The starting design was a 72-residue helical minibinder that lay with its third and fourth helices against a helical face of the target, S23 ribosomal protein.

Target sequence: MHKEYQYSFEKLKVWQNARKFVLEVYQITDKFPKHERFGLIDQIRRASVSIPANIAEGSSRLSSKDQAHFTNISYSSLMEVLSHFYLALDLKYINEKIFNDLKLKIYEISNQLNSLRKSQINK

Starting binder sequence: MVTVDDVKRAARRGDTAELYRLLVETIRQLRRRARRDPDARLEAFDQLFELNDFFGGNPDLFLEAAARVFAE

The predicted pose of the binder on its target:
């Protein structure tokens, strides 16, 4: 391609932040015990990847209802990640400082998903 | 049926244990409705985000309840 092209979802701040969050999830879960590789590590990573993926999917939809539907799926995946990190905290795979930092980032993304959803239904 | 207003009333009373139970049940009802009825999905998530905004000053209990339900 001779010129730079950017899909509409690439311009969304929430997509950019969700993408960065996925990287952090991989970095944190790299430190988990290796016996969790196909257990908790896999579960957290799959849920985290779904967050930006569903934001991107929604941007391709024609109707506001469909767009909001995929934003809602992203929120569900975000809460699933939070649930898994509660378990990681209980198992002592992360400390409270790391968990509280993750929780703050999850809350920020949840607020951005809400803003995106409002913009989709208010068109 | 537990409503968003029931949750808000419990929050004003300051009964944390009752509030957590009501939050979990309310979010669970909203999630079930959204999964079973695509036409009600938008309204269910409107109510979920209404709760999110209501607890914006101290979201920890809401986030814990939501995390529990969406992991079920």
């Amino acid at each position: 391609m001779h010129k730079e092209y950017q899909y509409s979802f690439e311009k969304l701040k929430v997509w950019q932040n969700a993408r960065k969050f996925v990287l952090e999830v991989y970095q944190i879960t790299d430190k988990f015990p290796k016996h969790e590789r196909f257990g908790l590590i896999d579960q957290i990573r799959r849920a985290s990847v779904s967050i930006p993926a569903n934001i991107a999917e929604g941007s391709s939809r024609l109707s506001s209802k469909d767009q909001a539907h995929f934003t809602n799926i992203s929120y569900s995946s975000l809460m699933e990640v939070l649930s898994h990190f509660y378990l990681a905290l209980d198992l002592k795979y992360i400390n409270e400082k790391i968990f509280n930092d993750l929780k703050l980032k999850i809350y920020e993304i949840s607020n951005q998903l809400n803003s995106l959803r409002k913009s989709q239904i208010n068109k | 049926m537990v409503t968003v207003d029931d949750v808000k009333r419990a929050a004003r009373r300051g009964d944390t244990a009752e509030l957590y139970r009501l939050l979990v049940e309310t979010i669970r009802q909203l999630r079930r409705r959204a999964r079973r009825d695509p036409d009600a999905r938008l309204e269910a998530f409107d109510q979920l985000f209404e709760l999110n905004d209501f607890f914006g000053g101290n979201p920890d209990l809401f986030l814990e309840a939501a995390a529990r339900v969406f992991a079920e």

All structures and effects on binding were computed, and none was measured. On binder helix 3, F45, L48 and F49 gathered around target Y75, while D39, D46 and D53 formed salt bridges with target K65, R117 and K118, respectively. On helix 4, L63, A66, A67 and F70 covered the surface around target M79 and L82. Each variant was made from, and compared with, the best design so far, termed the reference. All mutations were in the binder.

F49R replaced a helix 3 phenylalanine that rested against target Y75, N114 and R117. With this mutation in place, the binder was predicted to bind far more loosely. No reliable pose was obtained. The ring probably supplied a flat, nonpolar surface that arginine could not, and the new positive charge may have been repelled by target R117.

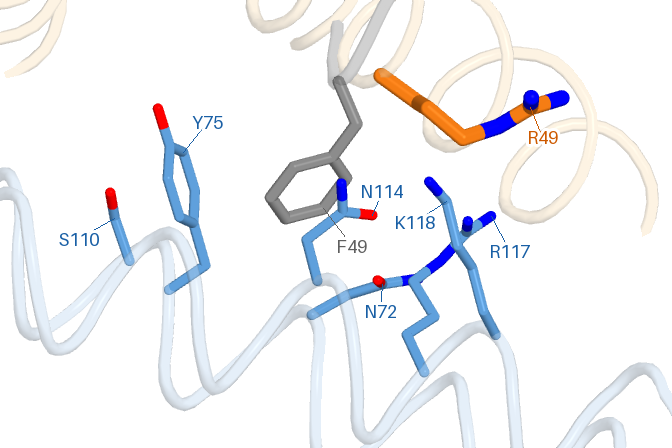
F49R laid onto the earlier design's pose near target Y75, N114 and R117, with the old side chain in gray, the new one in orange and target residues in blue. Only one of the repeated predictions is pictured each time, with dashes for its possible hydrogen bonds; the text counts only contacts that most of the models share.

L48F put an aromatic ring in place of the neighboring leucine, which also touched target Y75. The binder bearing it was predicted to stick far worse than the reference. It could not be placed on the target with confidence, perhaps because the rigid ring did not fit the space that leucine had filled.

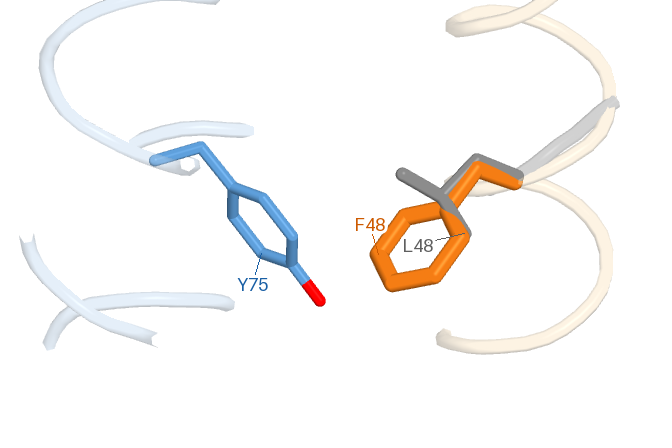
L48F beside target Y75.

A71G removed a methyl group near the end of helix 4, where alanine only grazed target S83. Swapping in glycine left a stronger predicted binder, and this variant became the reference. G71 made the same marginal contact, so the contacts did not explain the gain. Added flexibility at the helix end may have let nearby residues settle.

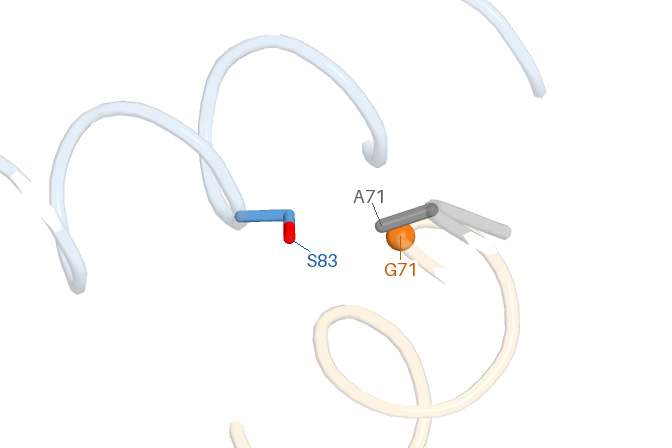
A71G beside target S83.

R41W and L42F were introduced together in helix 3. R41 had leaned on target H69 and hydrogen-bonded to it, while L42 had touched target K65 and made a backbone hydrogen bond with R117. Once both were introduced, modelled binding was looser. W41 lay against target N72 and no longer engaged H69, whereas F42 kept the leucine's contacts and added target A68. The lost hydrogen bond may have contributed, but either bulky ring could have been responsible.

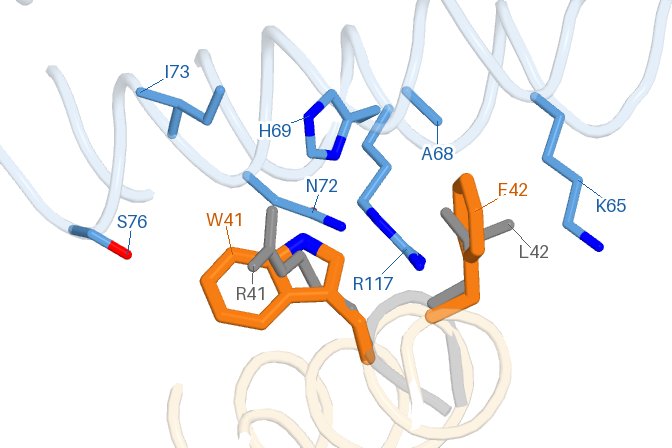
R41W and L42F near target K65, A68, H69, N72 and R117.

R41M exchanged the same arginine, the partner of target H69, for a flexible, uncharged side chain. This binder was expected to stick about as well as the reference, which was retained. M41 touched target H69 and N72 without the hydrogen bond, and binder L63 lost contact with target K103. The bond to H69 thus appeared dispensable, at least when packing there was preserved.

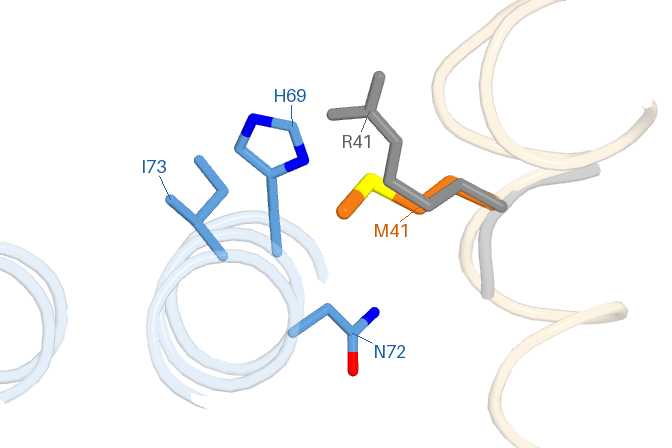
R41M near target H69, N72 and I73.

F62I and F70L removed two rings from helix 4. F62 had only brushed target Y75, whereas F70 had sat against Y75, S76 and M79. The double swap left a far weaker predicted binder, with no dependable pose. Leucine may have covered the F70 patch poorly, although its effect could not be separated from that of F62I.

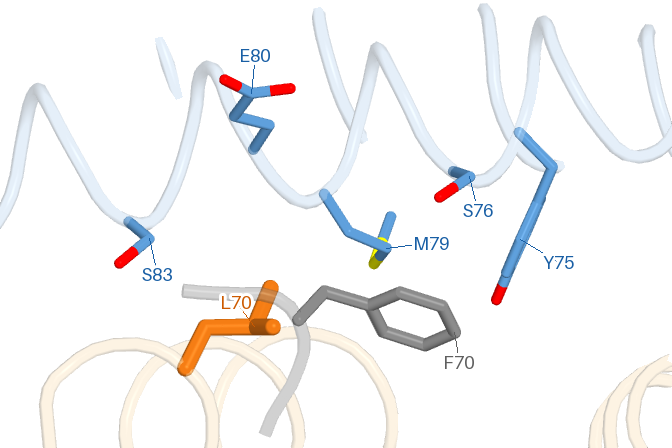
F70L near target Y75, S76 and M79.

A66L enlarged a small helix 4 residue that faced target M79. With leucine installed, the binder was computed to hold the target more loosely. L66 still touched target M79, but binder F70 lost its contact with target Y75, suggesting that the extra bulk disturbed an already close fit.

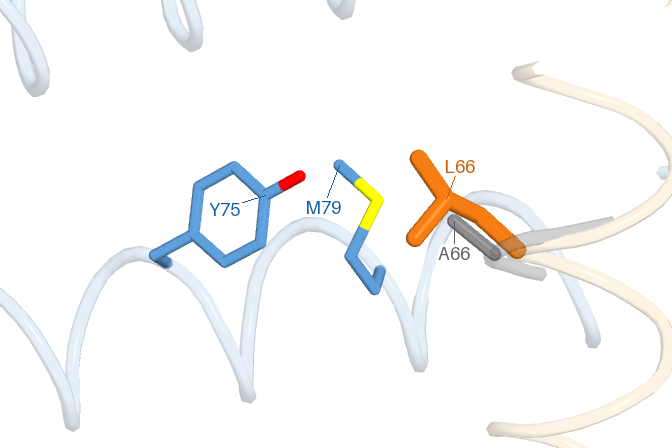
A66L near target Y75 and M79.

L48F was next paired with N52F, one turn along helix 3. L48 had contacted target Y75, and N52 had hydrogen-bonded to target N111. The binder bearing both was predicted to stick worse than the reference. F48 stayed on target Y75, and F52 spread over target Y107, S110, N111 and N114. However, binder D39 lost its salt bridge with K65, R41 its hydrogen bond to H69, and F45 its contact with Y75. The rings may have gained local packing at the cost of shifting the rest of the helix.

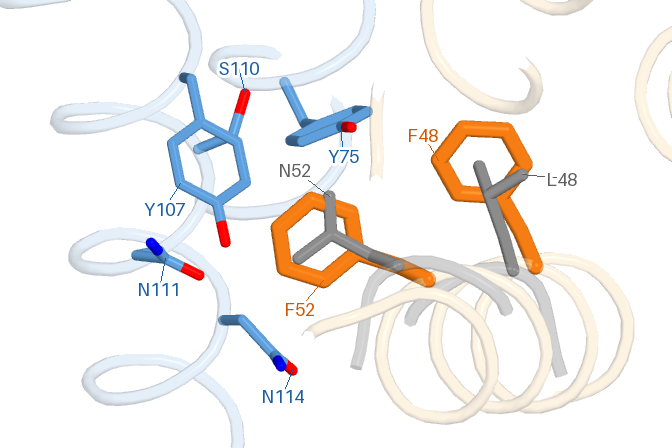
L48F and N52F near target Y75, Y107, S110, N111 and N114.

L48W placed the largest aromatic side chain where leucine met target Y75. Swapping it in gave a far weaker binder in the prediction. No trustworthy pose emerged, consistent with limited room at this position.

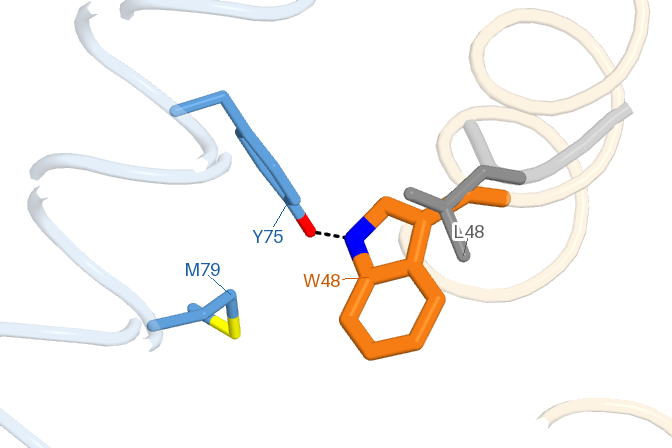
L48W near target Y75 and M79.

F45L and F49Y altered two helix 3 rings, the first lying on target N72 and Y75 and the second on Y75, N114 and R117. Once both changes were made, predicted binding was far looser. The pose was too uncertain to assign contacts. A smaller surface at position 45, the cost of burying a hydroxyl at position 49, or both could have accounted for the loss.

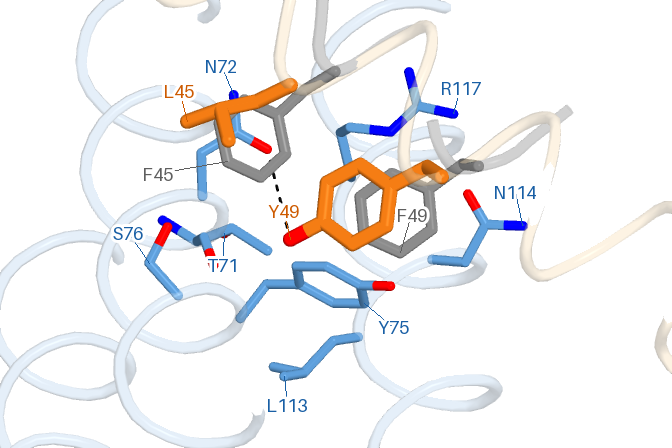
F45L and F49Y near target N72, Y75, N114 and R117.

L63K introduced a charge at a helix 4 leucine nestled among target L82, K103 and Y107. The lysine-bearing binder was expected to stick far worse than the reference. It had no well-defined placement, plausibly because a positive charge was poorly suited to a largely nonpolar site bordered by a target lysine.

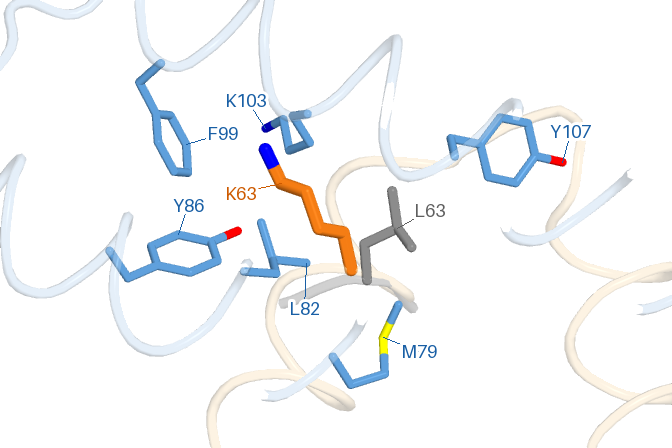
L63K laid onto the earlier design's pose near target M79, L82, K103 and Y107.

L48Y offered target Y75 another tyrosine in place of its leucine partner. The swap left a far weaker predicted binder, whose contacts could not be reliably modelled. Phenylalanine, tryptophan and tyrosine had each fared similarly as single mutations here, pointing to ring size or shape rather than the hydroxyl.

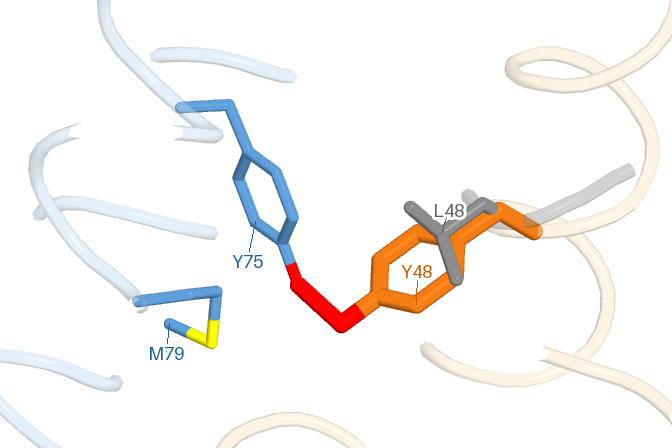
L48Y near target Y75 and M79.

F45P put proline within helix 3, replacing the ring that contacted target N72 and Y75. With proline in place, the binder was modelled as binding far more loosely. P45 reached only N72, and both the salt bridge from binder D39 to target K65 and the hydrogen bond from binder R41 to target H69 disappeared. Proline lacks the backbone amide hydrogen that helices rely on, so it probably distorted this segment as well as removing the ring.

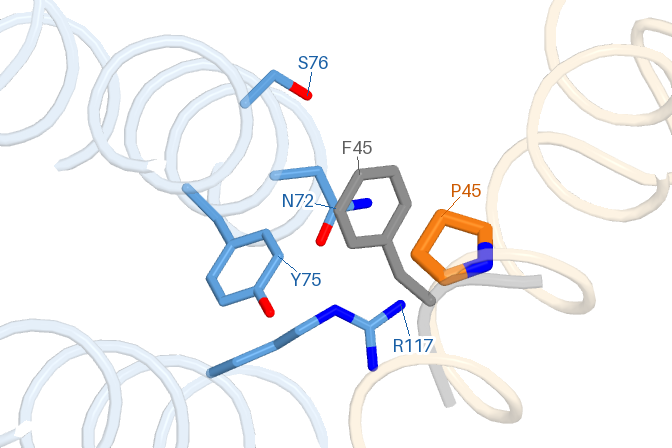
F45P near target N72, Y75, S76 and R117.

D53Q neutralized and lengthened a helix 3 aspartate that had a hydrogen bond to target N114 and a salt bridge with K118. The binder bearing it was predicted to stick better, and it became the reference, with A71G retained. Q53 hydrogen-bonded to target K118. Nearby, binder F49 gained contact with target L113, and binder N52 gained a hydrogen bond to target Y75 and a backbone hydrogen bond with Y107. Glutamine may have let this end of the helix seat more favorably, outweighing the loss of the charge pair.

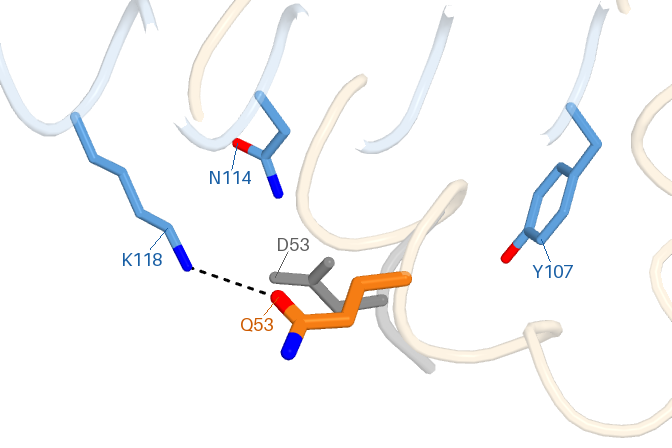
D53Q near target Y107, N114 and K118.

D60K and E64D changed two acidic residues in helix 4. D60 had formed a salt bridge with target K103, and E64 had rested on target Y86. Swapping in the pair left a far weaker computed binder, with no credible pose. The charge reversal probably set lysine against lysine, and the shorter aspartate may have fallen short of Y86, but neither mutation was examined alone.

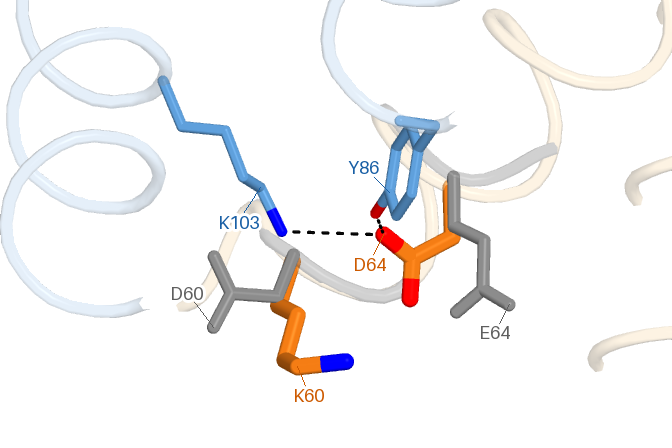
D60K and E64D near target Y86 and K103.

R12E reversed a charge in helix 1, at a residue with no persistent target contact, while L48I changed the branching of the side chain against target Y75. Once both were introduced, the binder was predicted to bind more tightly, and both were carried into the new reference. E12 likewise made no lasting contact, and I48 remained on Y75, so the contacts offered no explanation. A better fit of isoleucine and long-range attraction of glutamate to the target's basic residues were both possible.

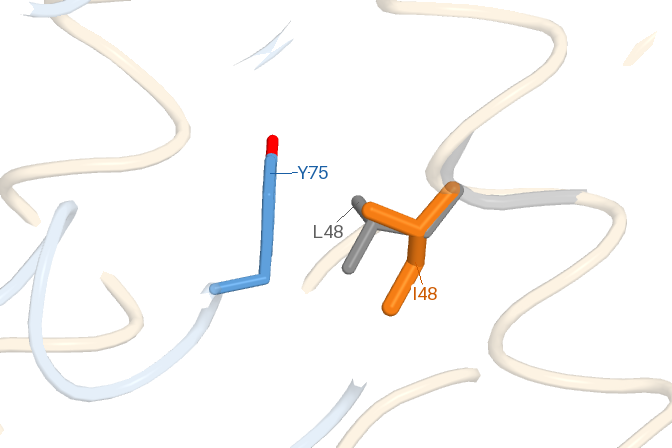
L48I beside target Y75.

F62H placed a smaller, polar ring at the helix 4 position that only skimmed target Y75. The binder bearing histidine was predicted to stick far worse than the reference. H62 kept that slight contact, but binder N52 lost its hydrogen bonds with target Y75 and Y107. F62 may therefore have acted mainly by supporting the arrangement of the binder's own helices.

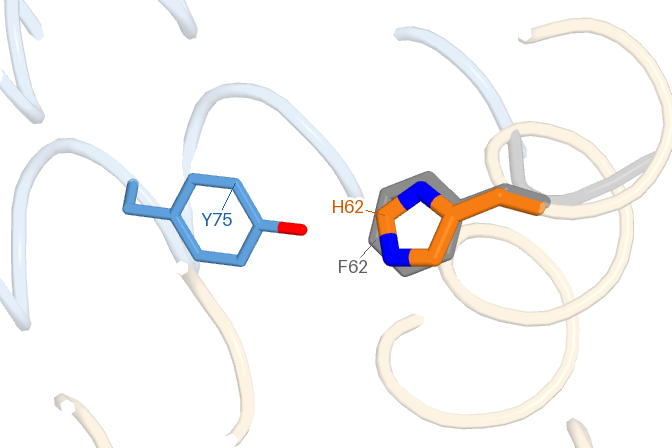
F62H beside target Y75.

R41M was revisited in the updated reference, where arginine still touched and hydrogen-bonded to target H69. Swapping in methionine left a predicted binder of about equal strength, and the mutation was not kept. M41 again lay against target H69 and N72, suggesting as before that packing could stand in for the hydrogen bond.

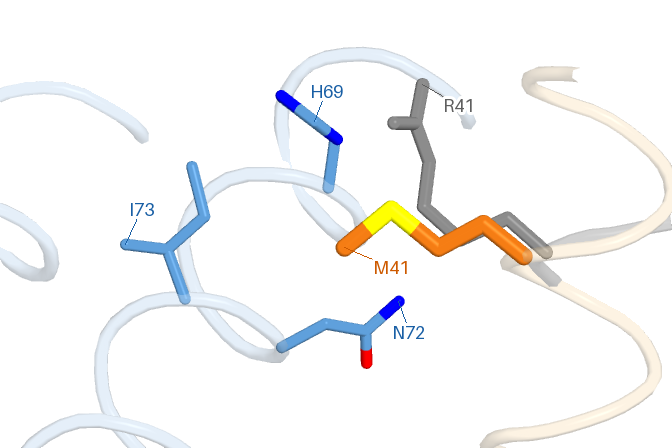
R41M with target H69, N72 and I73.

The best design overall carried R12E, L48I, D53Q and A71G. It was predicted to bind far better than the starting design, and its interface was modelled with confidence.

Final binder sequence: MVTVDDVKRAAERGDTAELYRLLVETIRQLRRRARRDPDARLEAFDQIFELNQFFGGNPDLFLEAAARVFGE

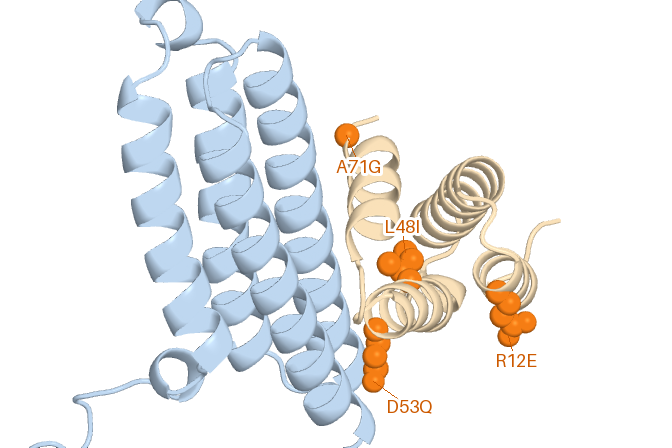
The final complex, with the target in pale blue, the binder in pale orange and side chains that differ from the start as orange spheres.

Taken together, the predictions favored a binder with closely fitted nonpolar side chains around target Y75 and M79. On helix 3, this meant phenylalanine at position 45 against target N72, an aliphatic residue such as isoleucine or leucine at 48 against Y75, and phenylalanine at 49 across Y75, L113, N114 and R117. On helix 4, it meant leucine at 63 among target M79, L82, K103 and Y107, and a small residue at 66. Phenylalanine was also favored at 62, despite little direct contact, and probably at 70, which was changed only as part of a pair.

Around this center, the favored design used neutral hydrogen-bonding residues, with N52 engaging target Y75, Y107, S110 and N111, and Q53 engaging K118. It also kept acidic D46 and D60 opposite target R117 and K103, and E64 against Y86, although their individual contributions were not established. Binder position 41 accepted either arginine or methionine beside target H69, and glycine was preferred to alanine at 71. The predictions disfavored aromatic rings at binder position 48, positive charge at 49 or 63, proline at 45, histidine at 62 and the bulk of leucine at 66, as well as the pairs R41W/L42F, F45L/F49Y, L48F/N52F, D60K/E64D and F62I/F70L.